Q: The target is a bacterial antibiotic biosynthesis monooxygenase.

Target sequence: MSSETPHISIKITMKAVSGKEEELSDLLSGAAKLVAATEPATLFWYATRIGTDTFTINDGFKDQSGVDAHFNGQVAAALKAKAGELVVGGWEHGVLPNVEQAAILSSI

Starting minibinder sequence: MSSKEILVLAFEEIIRIIEEEGASDKEVVKFIEKAIKENDFTPDETEVLKVLIKNAKEDLKLTAEFLLKLFKN

A: All structures here, and all judgments of whether binding rises, falls or holds, are computed rather than measured.

Q: What does Leu70Ser, in the binder's fourth helix, do?

A: It ranks far worse than the starting design, our initial template. Leu70 rests against the target's Leu27, Ala78 and Lys82, whereas with serine the binder cannot be placed reliably. A small polar side chain probably covers this largely nonpolar patch poorly.

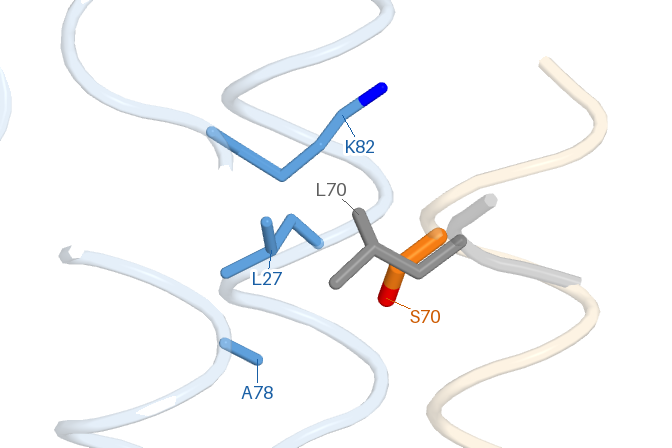
Leu70Ser, with the old side chain in gray, the new one in orange, and target residues Leu27, Ala78 and Lys82 in blue. Each close-up shows one of several predicted models, with close polar atoms joined by dashes; the description keeps to bonds found in a majority of the models.

Q: And Phe66Asn, in the same helix?

A: This variant scores far below the template. The phenylalanine ring lies across the target's Gly30, Ala31 and Leu34, and asparagine yields no dependable model of the complex. Glycine and alanine leave a shallow surface on the target helix, which likely suits a broad ring better than a short amide.

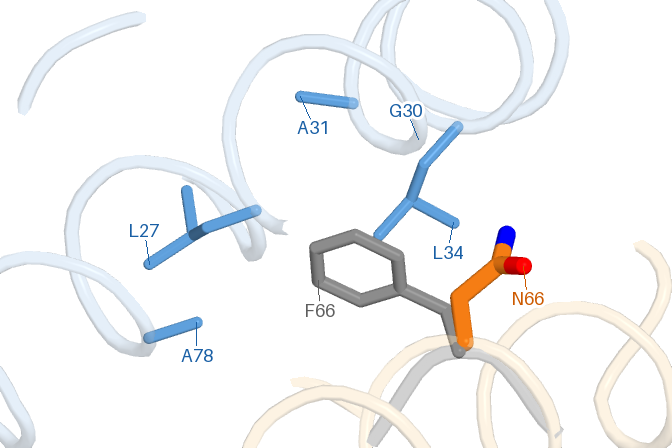
Phe66Asn, overlaid on the template's pose, with target residues Leu27, Gly30, Ala31, Leu34 and Ala78.

Q: How does Glu58Lys, in a binder loop, fare?

A: It ranks far better and becomes the template. Glutamate simply touches the target's Thr38, while lysine keeps that contact and adds a hydrogen bond to the Thr38 backbone. Lysine can donate a hydrogen bond to a carbonyl oxygen, which a charged glutamate cannot, and that plausibly explains the gain.

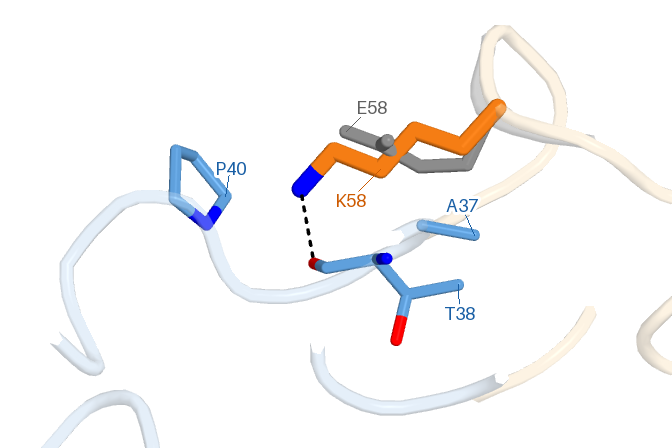
Glu58Lys beside target residues Ala37, Thr38 and Pro40.

Q: What about Lys4Arg, in the binder's first helix?

A: The mutation is expected to enhance affinity, and it joins Lys58 in the template. Lys4 sits near the target's Lys82, another positive charge. Arginine has the same neighbor but also forms a salt bridge with the target's Glu85. Its longer reach seems to supply an attraction that offsets the repulsion.

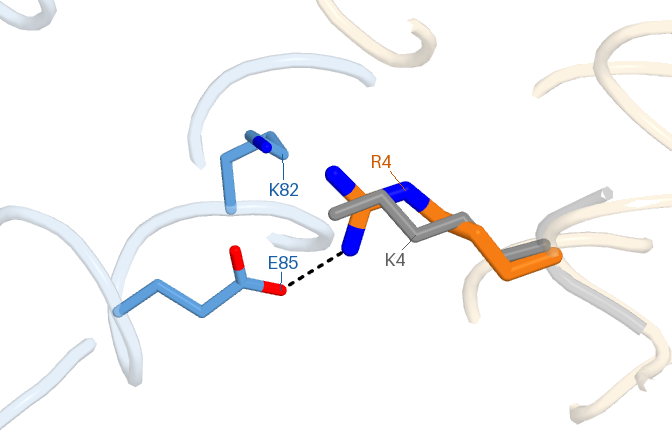
Lys4Arg with target residues Lys82 and Glu85.

Q: What happens with Leu52His, in the binder's third helix?

A: It scores below the template. Either residue makes a backbone hydrogen bond with the target's Gln74, so histidine adds no direct contact. Elsewhere, the target's Leu34 trades contact with binder Thr63 for Leu62. This suggests a shift in packing, though the contacts do not clearly explain the decline.

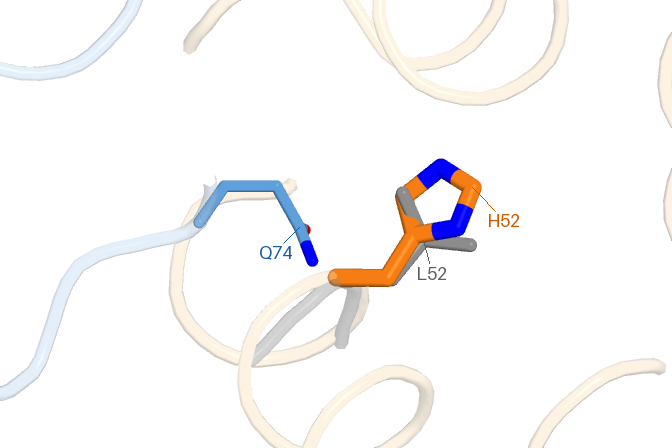
Leu52His next to the target's Gln74.

Q: And Asp44Met, earlier in that helix?

A: That ranks far worse. Aspartate touches the target's Lys80 and Ala81; methionine keeps only Ala81, although binder Leu62 now meets the target's Leu34. Removing a negative charge near Lys80 may be costly, even though no salt bridge is modelled between them.

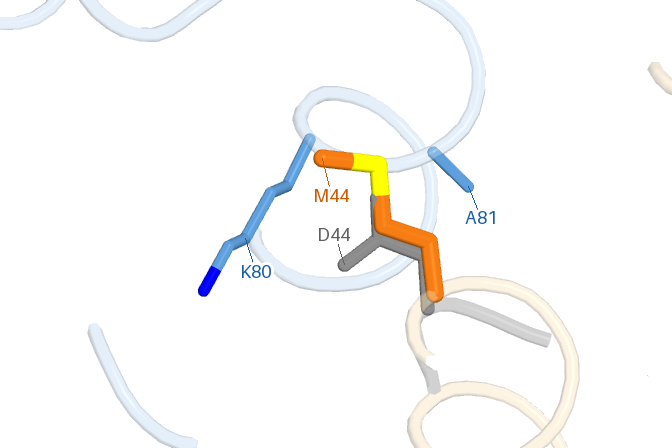
Asp44Met with target residues Lys80 and Ala81.

Q: Where does Val51Met, also in the third helix, come out?

A: Far below the template. Valine sits against the target's Gly73 and Gln74, and methionine extends that contact to Asn72. Touching more of the target need not help: a long, flexible side chain may fit this spot, close to the target's backbone, less well than compact valine.

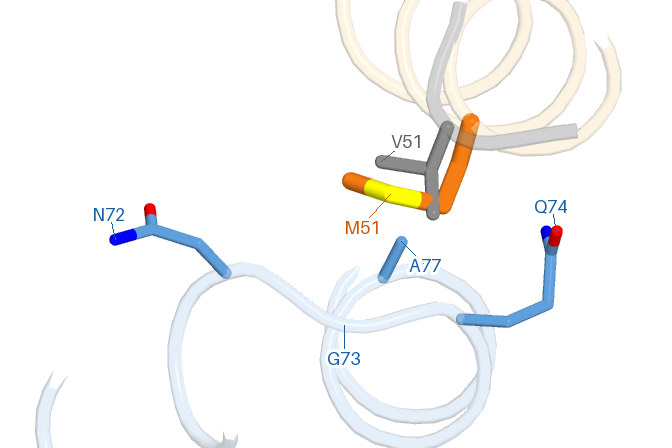
Val51Met among target residues Asn72, Gly73, Gln74 and Ala77.

Q: Back at binder position 4, what does Arg4Trp do?

A: It is expected to reduce affinity. Tryptophan lies against the target's Ala81, Lys82 and Glu85 and removes the like-charge pairing, but a hydrogen bond replaces the salt bridge to Glu85. Binder Asp44 and Phe66 also lose touch with target Lys80 and Leu27, respectively, and binder Leu70 loses a backbone hydrogen bond to Lys82. Both the missing salt bridge and the ring's bulk could contribute.

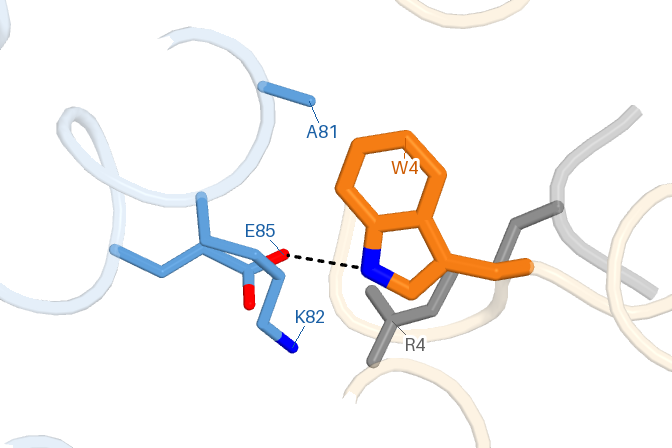
Arg4Trp with target residues Ala81, Lys82 and Glu85.

Q: How about Lys58Gln, in the binder loop?

A: The variant ranks worse. Glutamine still touches the target's Thr38 but lacks lysine's hydrogen bond to its backbone, and binder Asp44 loses contact with target Lys80. Although glutamine can donate hydrogen bonds, it is neutral and perhaps too short to make this one.

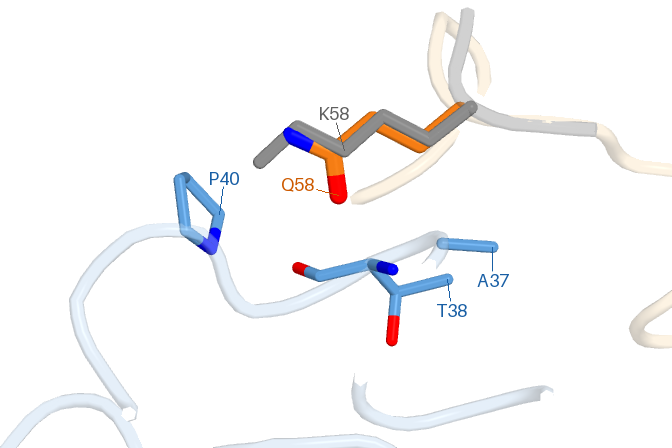
Lys58Gln near target residues Ala37, Thr38 and Pro40.

Q: What is the outcome for Leu70Pro, in the fourth helix?

A: It scores far below the template. Leucine contacts the target's Leu27, Ala78 and Lys82, with a backbone hydrogen bond to Lys82, while the proline variant has no trustworthy bound arrangement. Proline lacks the amide hydrogen that a helix relies on, so it may distort the backbone as well as shrink the nonpolar contact.

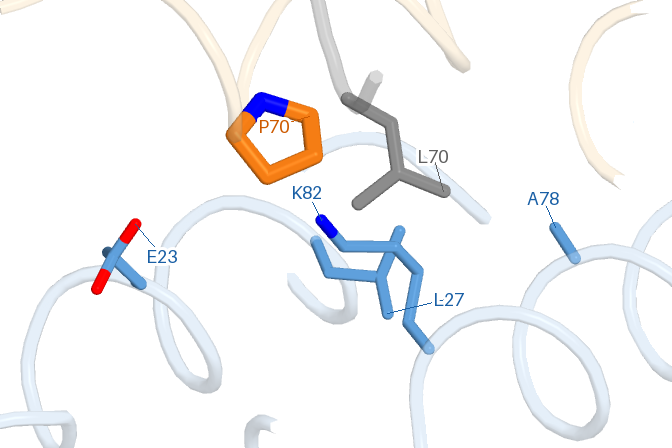
Leu70Pro with target residues Glu23, Leu27, Ala78 and Lys82.

Q: And Lys58Trp, back in the loop?

A: Tryptophan ranks worse than lysine. It touches the target's Thr38 and reaches Pro40, but the hydrogen bond to the Thr38 backbone disappears. Together with glutamate and glutamine, this suggests that lysine's bond or its charge matters more here than added surface.

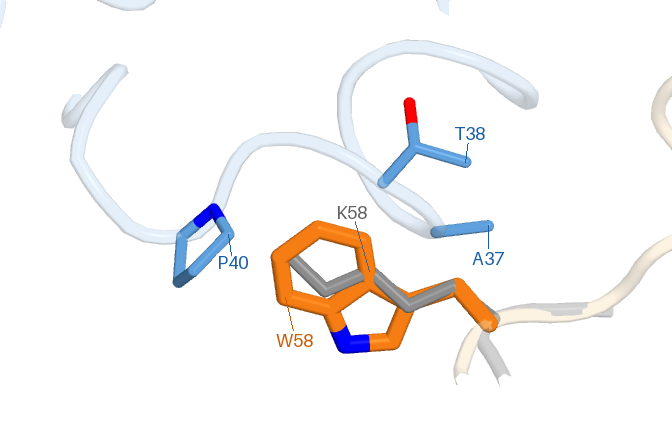
Lys58Trp beside target residues Ala37, Thr38 and Pro40.

Q: How does Leu67Val, in the binder's fourth helix, compare?

A: It is expected to reduce affinity sharply. Leu67 leans on the target's Gln74, and with valine the binder's position becomes uncertain. Valine is also nonpolar, but it is shorter and branches next to the backbone, so reach, shape or helix stability may be at stake.

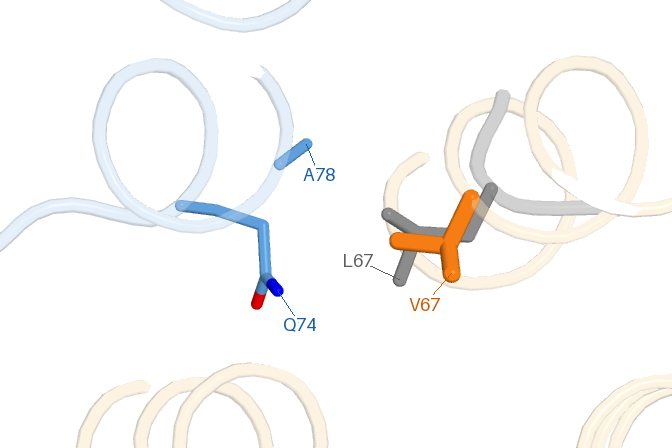
Leu67Val with target residues Gln74 and Ala78.

Q: What about Leu67Ala at the same position?

A: This also ranks far worse than the template. No convincing complex emerges to show what becomes of leucine's contact with the target's Gln74. Since alanine favors helices, the likelier explanation for both variants is that a smaller side chain cannot fill leucine's space.

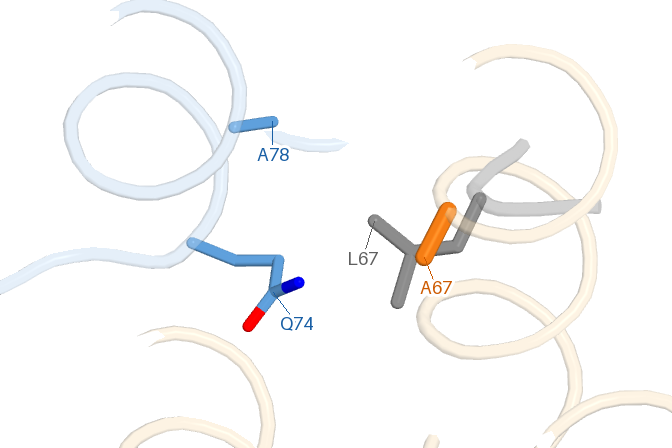
Leu67Ala with target residues Gln74 and Ala78.

Q: What does Asp44Pro do in the third helix?

A: It scores below the template. Like methionine, proline keeps the contact with the target's Ala81 and loses the one with Lys80, though the penalty is milder. Both results fit a preference for an acidic residue here, but the contacts do not account for their different sizes.

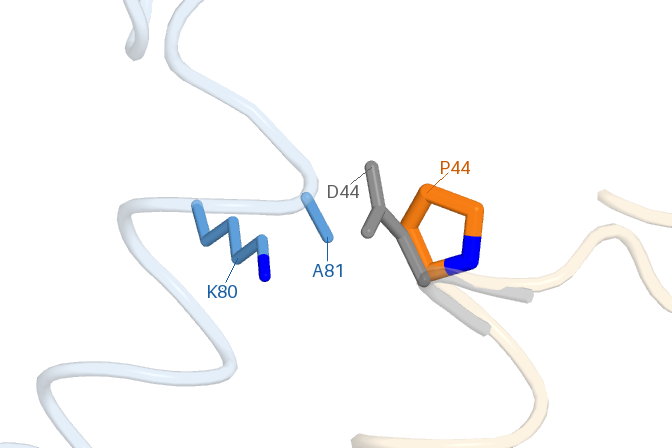
Asp44Pro beside target residues Lys80 and Ala81.

Q: And Leu70Val, in the fourth helix?

A: It ranks better and is carried into the template. Valine gives up the target's Ala78 but still touches Leu27 and Lys82 and keeps the backbone hydrogen bond to Lys82. Binder Phe71 now meets Ala78, and binder Leu62 reaches the target's Leu34. A somewhat smaller nonpolar residue may let the rest of the helix settle more snugly.

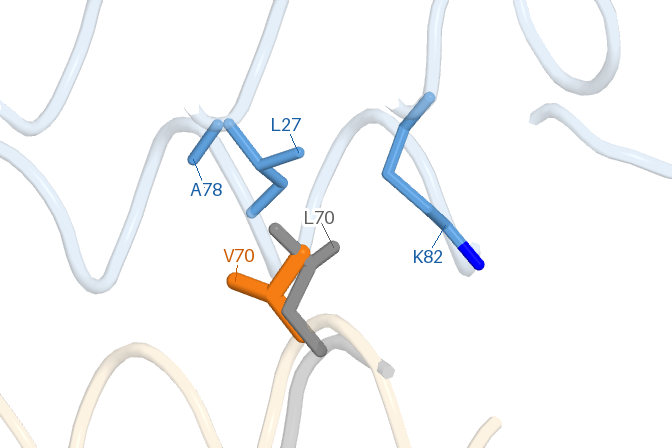
Leu70Val among target residues Leu27, Ala78 and Lys82.

Q: From there, how does Val70Gly fare?

A: Glycine scores far below valine. Where valine contacts the target's Leu27 and Lys82, this variant gives no reliable binding geometry. Having no side chain, glycine probably leaves the patch uncovered, and it may loosen the helix too.

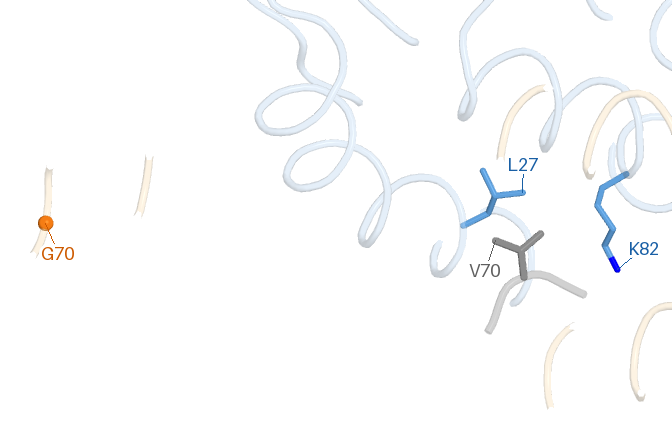
Val70Gly, overlaid on the template's pose, with target residues Leu27 and Lys82.

Q: What happens with Val51His, in the third helix?

A: A large reduction in affinity is expected. Histidine retains valine's contacts with the target's Gly73 and Gln74, adds Asn72 and Ala77, and hydrogen bonds to the Asn72 backbone. Those additions do not explain the drop, but as with methionine, the site appears to disfavor a larger side chain.

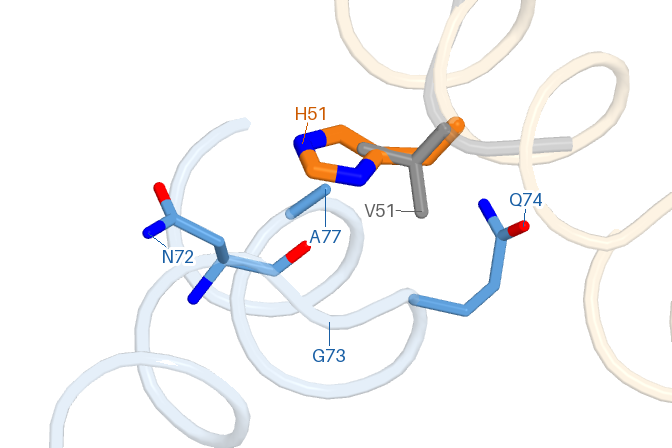
Val51His with target residues Asn72, Gly73, Gln74 and Ala77.

Q: And Leu52Ser, one binder residue along?

A: It ranks about level with the template, which keeps leucine. Serine preserves the backbone hydrogen bond with the target's Gln74 and adds one from its side chain. Meanwhile, binder Phe66 replaces Phe71 against the target's Ala78, and binder Thr63 loses touch with target Leu34. The gains and losses may cancel.

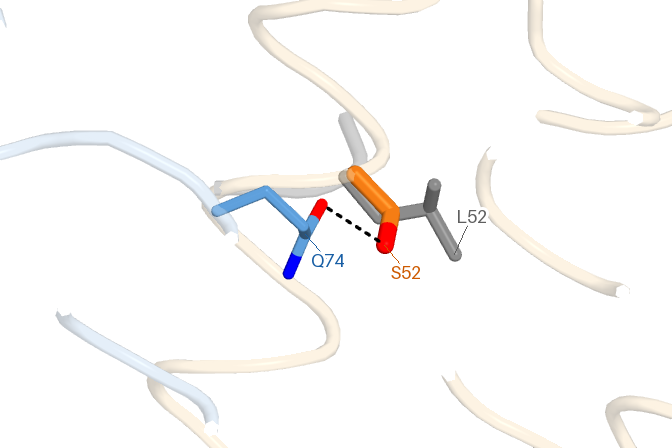
Leu52Ser next to the target's Gln74.

Q: Which design ranks best overall?

A: The one carrying Lys4Arg, Glu58Lys and Leu70Val. It scores far above the starting design, and its interface is predicted with confidence.

Its sequence is: MSSREILVLAFEEIIRIIEEEGASDKEVVKFIEKAIKENDFTPDETEVLKVLIKNAKKDLKLTAEFLLKVFKN

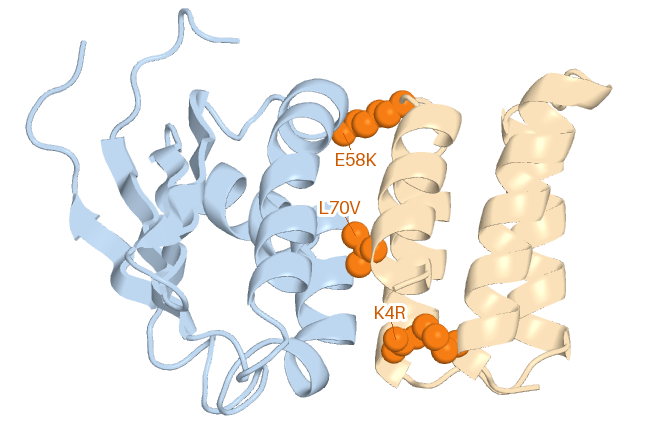
The whole final complex, with the target in pale blue, the binder in pale orange, and the side chains from Lys4Arg, Glu58Lys and Leu70Val as orange spheres.

Q: What does this target want from a binder?

A: The predictions favor a largely nonpolar face on the binder's fourth helix: an aromatic Phe66 over the target's Gly30, Ala31 and Leu34, a full-sized Leu67 against target Gln74, and a compact Val70 against target Leu27 and Lys82. Binder Leu62, Thr63 and Phe71 extend that face, though no variant tests them.

On the third helix, they favor a small valine at 51 and aspartate at 44, while position 52 accepts leucine or serine better than histidine. In the final model, binder Val48 and Leu52 make backbone hydrogen bonds with the target's Gln74. Asp44 there touches only target Ala81, and binder Glu47 forms a salt bridge with target Lys80. Long, positively charged side chains are preferred at 58, where lysine bonds to the backbone of the target's Thr38, and at 4, where arginine pairs with the target's Glu85.

The predictions argue against serine, glycine or proline at 70, a small polar residue at 66, shorter side chains at 67, bulkier ones at 51, and giving up the charge at 4, 44 or 58, even in exchange for extra contacts.